Student: A glutamine on one of the target's helices sits where the binder's CDR1 and CDR3 loops meet. The target is the tRNA threonylcarbamoyladenosine biosynthesis protein TsaE from Bacteroidota: MEWIFSLENIEEAAGALLQHTGSTGVIAFYGQMGAGKTTFIKTLCQVLGTEDWVNSPSFALVNEYLSSEGIPIYHFDFYRIKNIQEALDMGCTEYFETPGTLSLVEWPELITSLLPPDTWRATLEVLPSGERKLTVSRG

The binder is a nanobody, numbered sequentially, and starts as: QLQLVESGGGLVQAGGSMRLSCAASGTSGSLIMGWHRQAPGKQRELVAKITVLYTYYDDSVKGRFTISRDNTKNTVYLQMNSLKVEDTAVYYCAAKPYGADEDPYWGQGTQVTVSS

Predicted complex (target, then binder):
Amino acid sequence: MEWIFSLENIEEAAGALLQHTGSTGVIAFYGQMGAGKTTFIKTLCQVLGTEDWVNSPSFALVNEYLSSEGIPIYHFDFYRIKNIQEALDMGCTEYFETPGTLSLVEWPELITSLLPPDTWRATLEVLPSGERKLTVSRG
Amino acid sequence: QLQLVESGGGLVQAGGSMRLSCAASGTSGSLIMGWHRQAPGKQRELVAKITVLYTYYDDSVKGRFTISRDNTKNTVYLQMNSLKVEDTAVYYCAAKPYGADEDPYWGQGTQVTVSS
């Protein structure tokens, strides 16, 4: 599945992704620095109706949110981990394995062995036009 | 510049209904839109918001209020049924672009007064 979008219609791509993957499970985001992964993840949370009450911005590896329907959403950013043990120590596998939750993972290539086998892979590319291409596959 | 214009407020008897409208102009992008309210002496509180996939309602209005959006997505409505005296407040339209970290844009507010 592929979508081409810009900032002006990013919510349509986010909505289409969620209709394709569902609102629970693990979605791993791939792409170069500056491709817009964090902006896209923020848009996903907004589309799911999150409120800014769960966690403030911090140095933590995970930020927690709650969707409008009460589904916990976890945003992981592994860019700055020193080693994979740091992800294990904060319990990321327990988050990934908890039913009825949504985990959104930036820099998943740093913790590849910890991802569930049914993880959705979302790749974000910058096109020559300046638009973004989102490609999604399972596994 | 993004501008928000509310309309539809006024005086209504308890148990009655009222519909608020908010029209957004000055942007080419899609917006998260919603309604907040502020009763006298109270803090402003979220009432309802609408995204491309979801609507959200404060517990105090669930089942009585419905947020909706027109086909152009430039106008949002709040249908308020079974109104109570405690719904009396200034109602504000709020909007912001998706993906942004900026504060919402606000309308001027419209007074809703529910009499017993």

How do they fit together?

Tutor: Every structure and effect on binding here comes from computation, not experiment. That glutamine, target Q46, touches binder I32 and Y98 and hydrogen-bonds to the backbone of binder G99. CDR2 gathers around neighbouring target V47, while binder S30 and D101 reach target E11 and K42, respectively.

Student: What would you expect from I to P at binder position 32?

Tutor: Much weaker predicted binding. Isoleucine rests against target Q46, whereas the proline candidate cannot be placed reliably. Proline removes a backbone NH and may distort the end of CDR1.

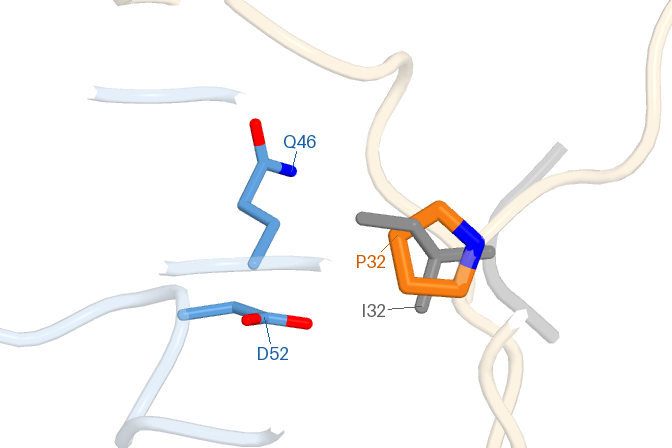
I to P at position 32, with the old side chain gray, the new one orange, and target Q46 and D52 blue. Each close-up shows one of several predicted models, with close polar atoms joined by dashes; a bond that most other predictions lack is treated as absent in the text.

Student: Your verdict on I to R at position 32?

Tutor: Predicted to be neutral, so the start remains the running best. Arginine keeps the Q46 contact and forms a salt bridge with target D52, while binder A100 gains a backbone hydrogen bond to Q46. The cost of partly burying a charge may offset these gains.

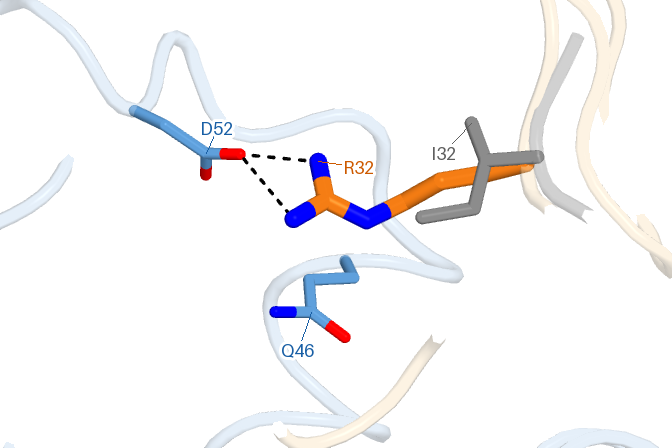
I to R at position 32, beside target Q46 and D52.

Student: After K to Y at position 96, does the binder hold more or less tightly?

Tutor: Less tightly, the prediction suggests. Lysine only grazes target Q46, yet tyrosine leaves no dependable binding arrangement. So faint a contact does not explain the loss.

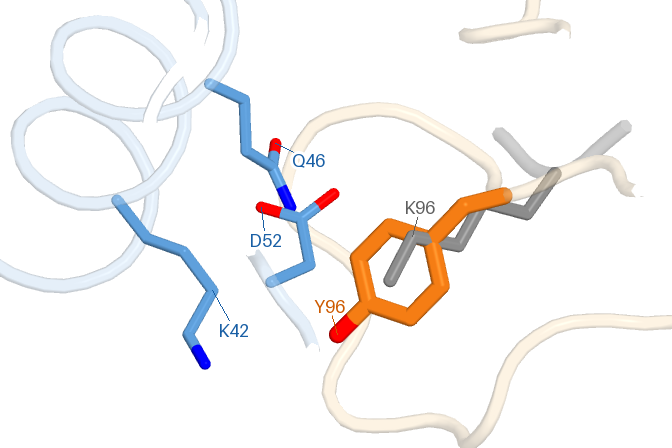
K to Y at position 96, near target K42, Q46 and D52.

Student: Might G to E at position 99 bind more poorly?

Tutor: Yes, far poorer binding is expected. Glycine's backbone bonds to target Q46, and with glutamate the complex becomes uncertain. This part of CDR3 may have little room for a side chain.

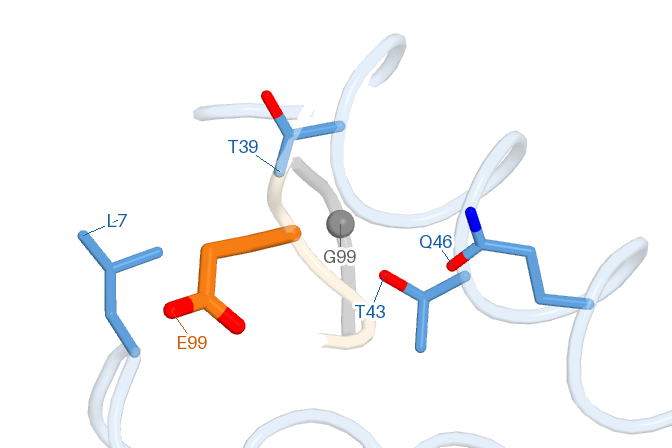
G to E at position 99, among target L7, T39, T43 and Q46.

Student: Does I to P at position 32, with Y to F at position 98, strengthen or weaken the complex?

Tutor: It greatly weakens the modelled complex, leaving no trustworthy placement. Binder Y98 normally lies across target E11, T43, Q46 and V47. Since the proline is very damaging alone, the effect of losing tyrosine's hydroxyl is unknown.

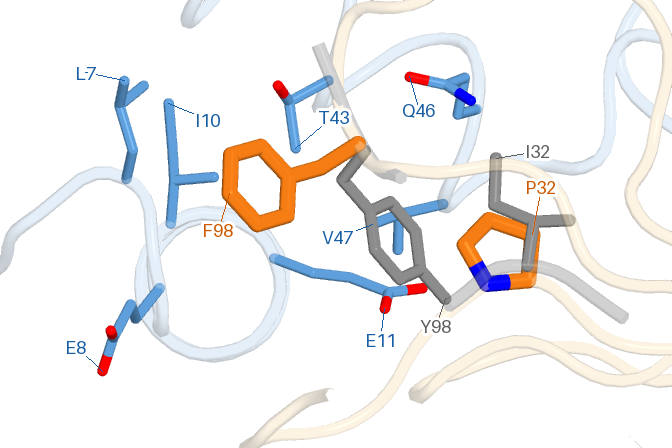
Y to F at position 98 and I to P at position 32, with target E11, T43, Q46 and V47.

Student: Do Y to F at position 54 and G to R at position 99 make a better or worse binder?

Tutor: A worse one, by prediction. Phenylalanine keeps target L48 but trades E69 for V47. Arginine retains the backbone bond to target Q46 and reaches L7, while binder D101 stops nestling against target K42. Neither substitution can be blamed alone.

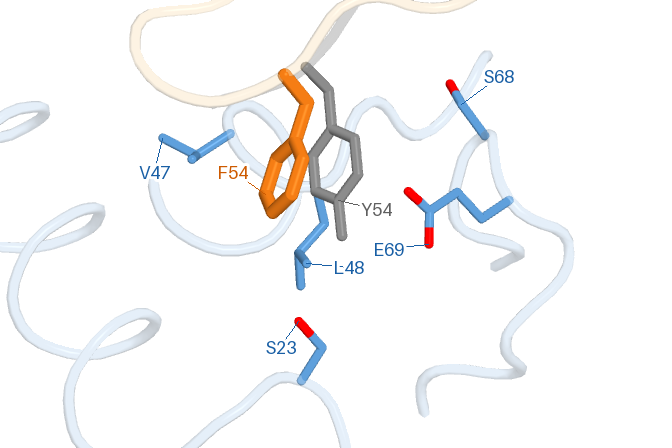
Y to F at position 54, near target V47, L48, S68 and E69.

Student: What should I expect from V to M at position 52 plus Y to H at position 54?

Tutor: Expect weaker binding. Methionine adds contacts with target E12 and G15, and histidine hydrogen-bonds to target S68. However, binder L53 loses target L18 and Q19, and binder K49 loses target G49. The new contacts may come at the cost of shifting CDR2.

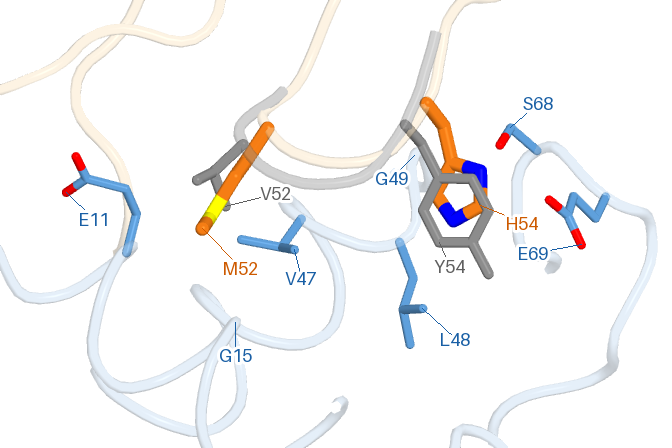
V to M at position 52 and Y to H at position 54, with target E11, G15, L48 and S68.

Student: And the verdict on V to N at position 52 with L to Q at position 53?

Tutor: Detrimental in the prediction, with no convincing placement. Between them, the original side chains cover target E11, G15, L18, Q19 and V47. Polar amides probably suit this partly hydrophobic surface poorly.

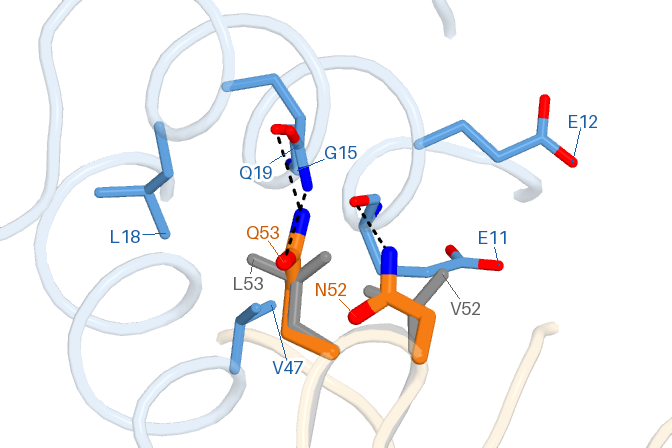
V to N at position 52 and L to Q at position 53, facing target E11, G15, L18, Q19 and V47.

Student: After I to L at position 32, is binding tighter or looser?

Tutor: Tighter, as computed, making this the running best. Leucine still meets target Q46, while binder S30 gives up packing against target E11 and hydrogen-bonds to the backbone of target L7. Moving the side chain's branch outward may let CDR1 settle better.

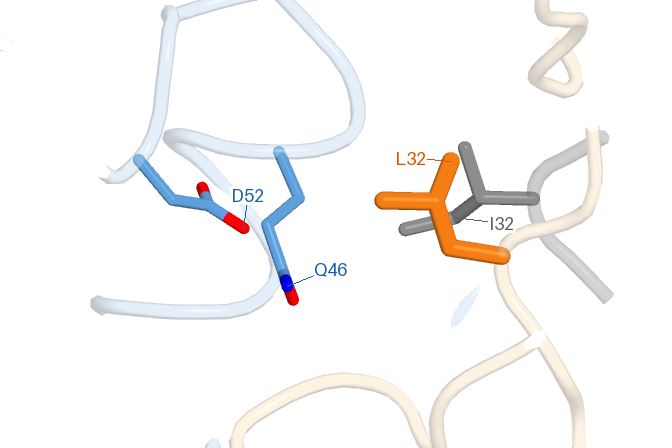
I to L at position 32, beside target Q46 and D52.

Student: Might L to S at position 32 with K to H at position 96 bind more poorly?

Tutor: Yes, poorer binding is expected. Serine loses steady contact with the target. Histidine replaces the salt bridge that binder K96 makes to target D52 in the running best with a hydrogen bond to Q46. Binder P97 also bonds to Q46, but binder S30 shifts its bond from target L7 to E8.

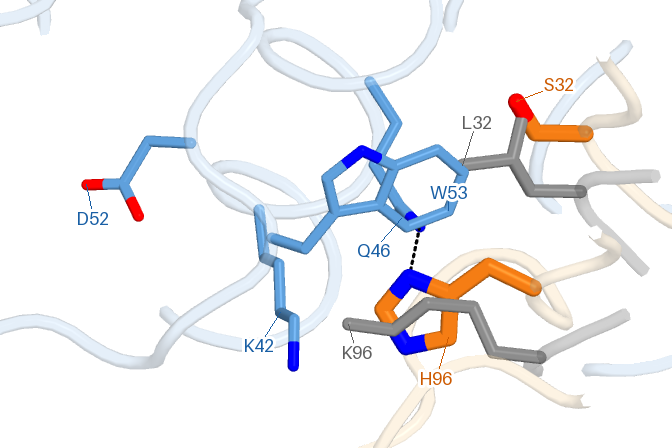
L to S at position 32 and K to H at position 96, near target K42, Q46, D52 and W53.

Student: Do S to T at position 28 and Y to V at position 56 strengthen or weaken the complex?

Tutor: They strengthen the predicted complex, and both join L32 in the running best. Valine sits against target S68, where tyrosine no longer has a steady contact, while threonine loosens the touch on target E8. A compact side chain may fit S68 better, but the two effects are not separated.

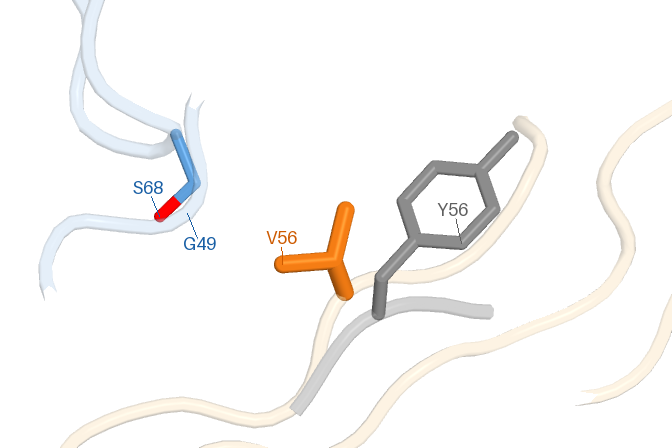
Y to V at position 56, beside target G49 and S68.

Student: Does Y to K at position 98 give a better or worse binder?

Tutor: A far worse one, by prediction, with no reliable bound arrangement. The ring spreads over target E11, T43 and Q46. Lysine probably cannot replace that broad surface, even with a charge complementary to E11.

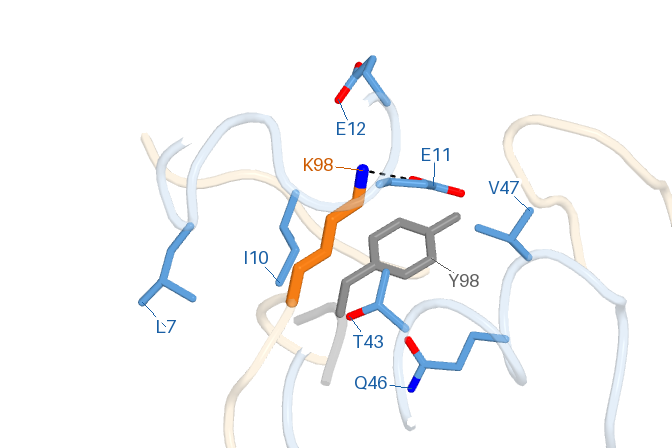
Y to K at position 98, among target E11, T43, Q46 and V47.

Student: What would you expect from S to Y at position 30 and L to Y at position 32?

Tutor: Expect much weaker binding, and an uncertain complex. Serine hydrogen-bonds to target L7 and E11, and leucine adjoins Q46. Two large rings may overcrowd this close approach.

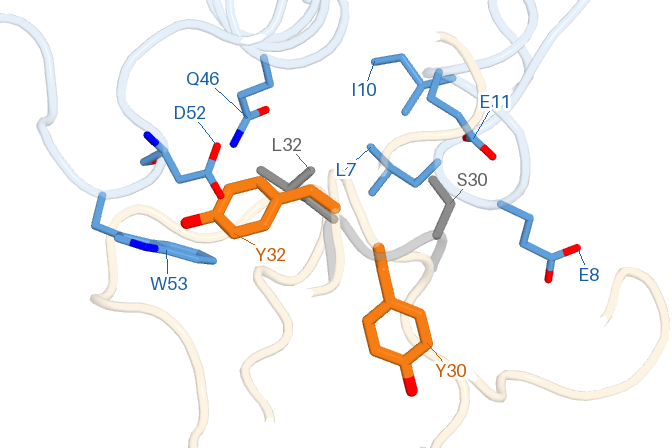
S to Y at position 30 and L to Y at position 32, overlaid on the earlier design's pose, with target L7, E11 and Q46.

Student: Verdict on L to E at position 32?

Tutor: Strongly detrimental, as modelled, with no credible placement. Glutamate replaces a hydrophobic contact on target Q46 with a negative charge that nearby target D52 may repel. The tolerance for arginine fits that reading.

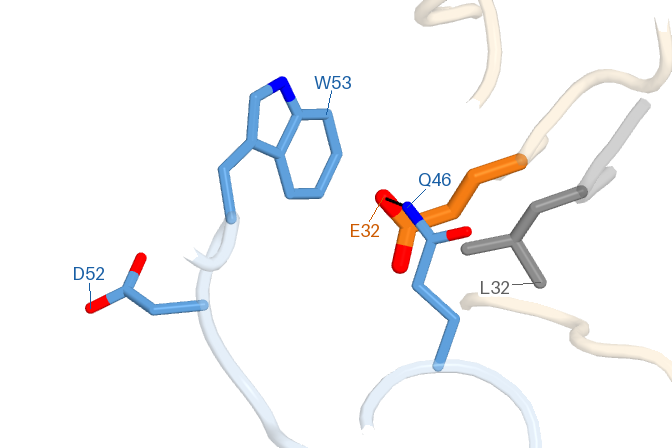
L to E at position 32, near target Q46, D52 and W53.

Student: After L to P at position 32 and K to G at position 96, is the hold firmer or looser?

Tutor: Far looser in the prediction. Leucine and lysine lean on target Q46 and W53, respectively, and this candidate has no well-defined fit. That echoes the earlier proline result, leaving glycine's share unclear.

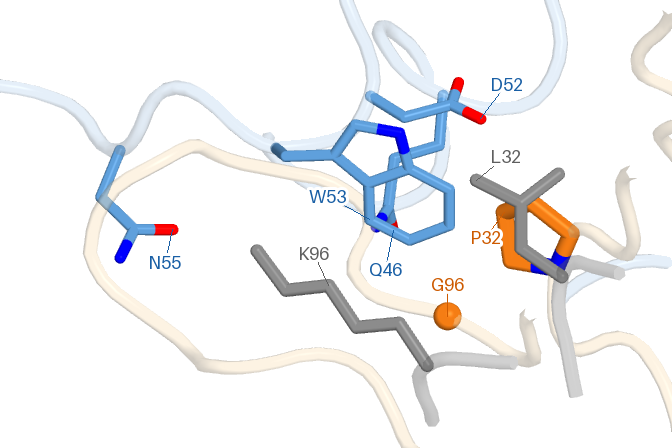
L to P at position 32 and K to G at position 96, overlaid on the earlier design's pose, with target Q46, D52 and W53.

Student: Might L to T at position 32 bind more poorly?

Tutor: Yes, much poorer binding is expected. Threonine hardly reaches target Q46, and binder S30 loses its bonds to target L7. New contacts from binder P97 and Y98 do not compensate. Position 32 seems to need a longer hydrocarbon stretch.

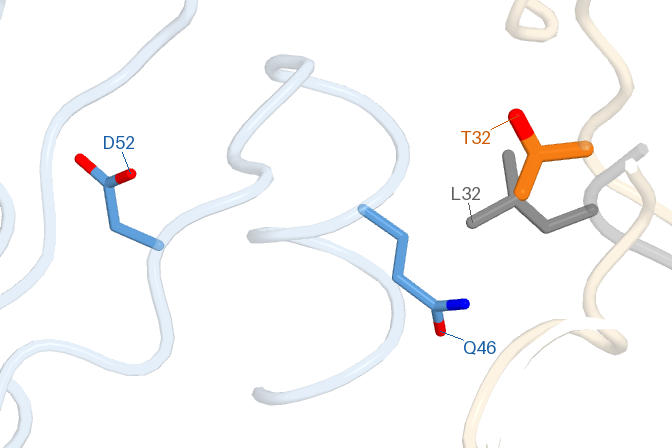
L to T at position 32, beside target Q46 and D52.

Student: Does Y to V at position 54 strengthen or weaken the complex?

Tutor: It strengthens the computed complex and enters the running best. Tyrosine lies against target L48 and E69, whereas valine merely brushes target V47, L48, G49 and S68. These lighter contacts do not explain the gain.

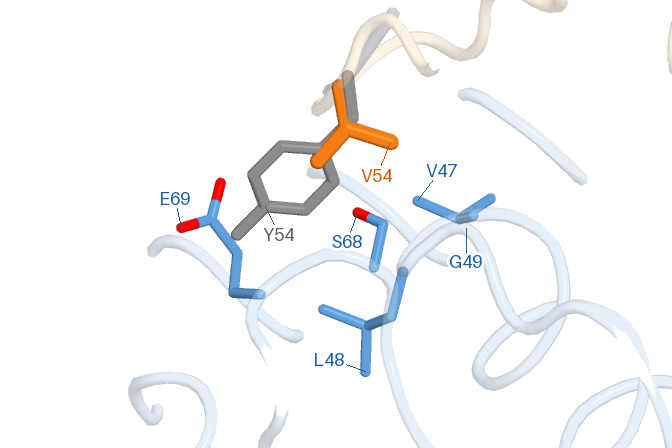
Y to V at position 54, with target V47, L48, G49, S68 and E69.

Student: Do V to A at position 52 and L to N at position 53 make the binder better or worse?

Tutor: Far worse, by prediction. Alanine keeps target E11 but loses V47, while asparagine keeps target V47 but loses G15, L18 and Q19. Reduced hydrophobic coverage is the likely cause.

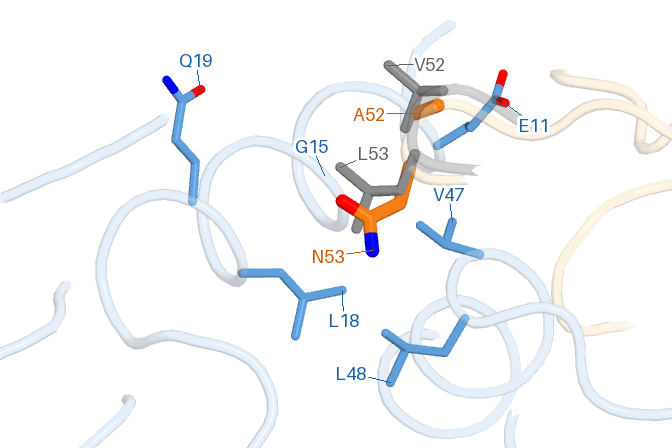
V to A at position 52 and L to N at position 53, facing target E11, G15, L18, Q19 and V47.

Student: Which candidate ranks best overall?

Tutor: The one carrying T28, L32, V54 and V56, predicted to bind far better than the start, with a confidently modelled interface: QLQLVESGGGLVQAGGSMRLSCAASGTTGSLLMGWHRQAPGKQRELVAKITVLVTVYDDSVKGRFTISRDNTKNTVYLQMNSLKVEDTAVYYCAAKPYGADEDPYWGQGTQVTVSS

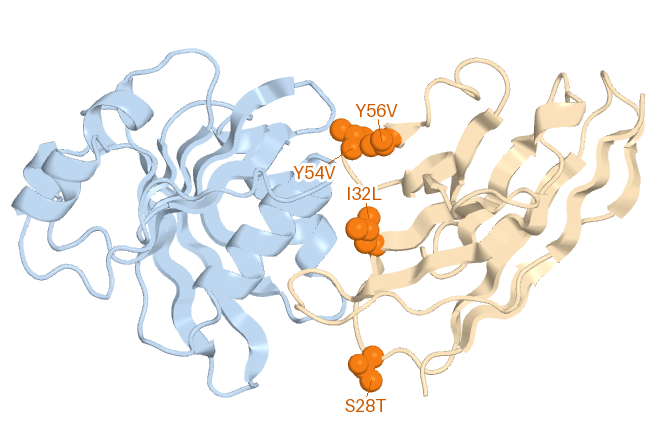
The final complex, with the target pale blue, the binder pale orange, and side chains differing from the start as orange spheres.

Student: So what does this target want from a binder?

Tutor: The predictions favor surrounding target Q46 with leucine at binder position 32, tyrosine at 98 and glycine at 99, and covering target V47 with hydrophobic binder V52 and L53. Polar contacts frame this core: binder S30, K49 and T51 bond to the target's backbone, while binder R69, K73 and D101 pair with target E11, E12 and K42, respectively. Compact valine is favored at binder position 54 and, alongside T28, at 56.

They disfavor proline, short polar or acidic residues at binder position 32, lysine at 98, replacing K96 with tyrosine, and making both 52 and 53 less hydrophobic. An extra hydrogen bond or salt bridge does not by itself ensure better predicted binding.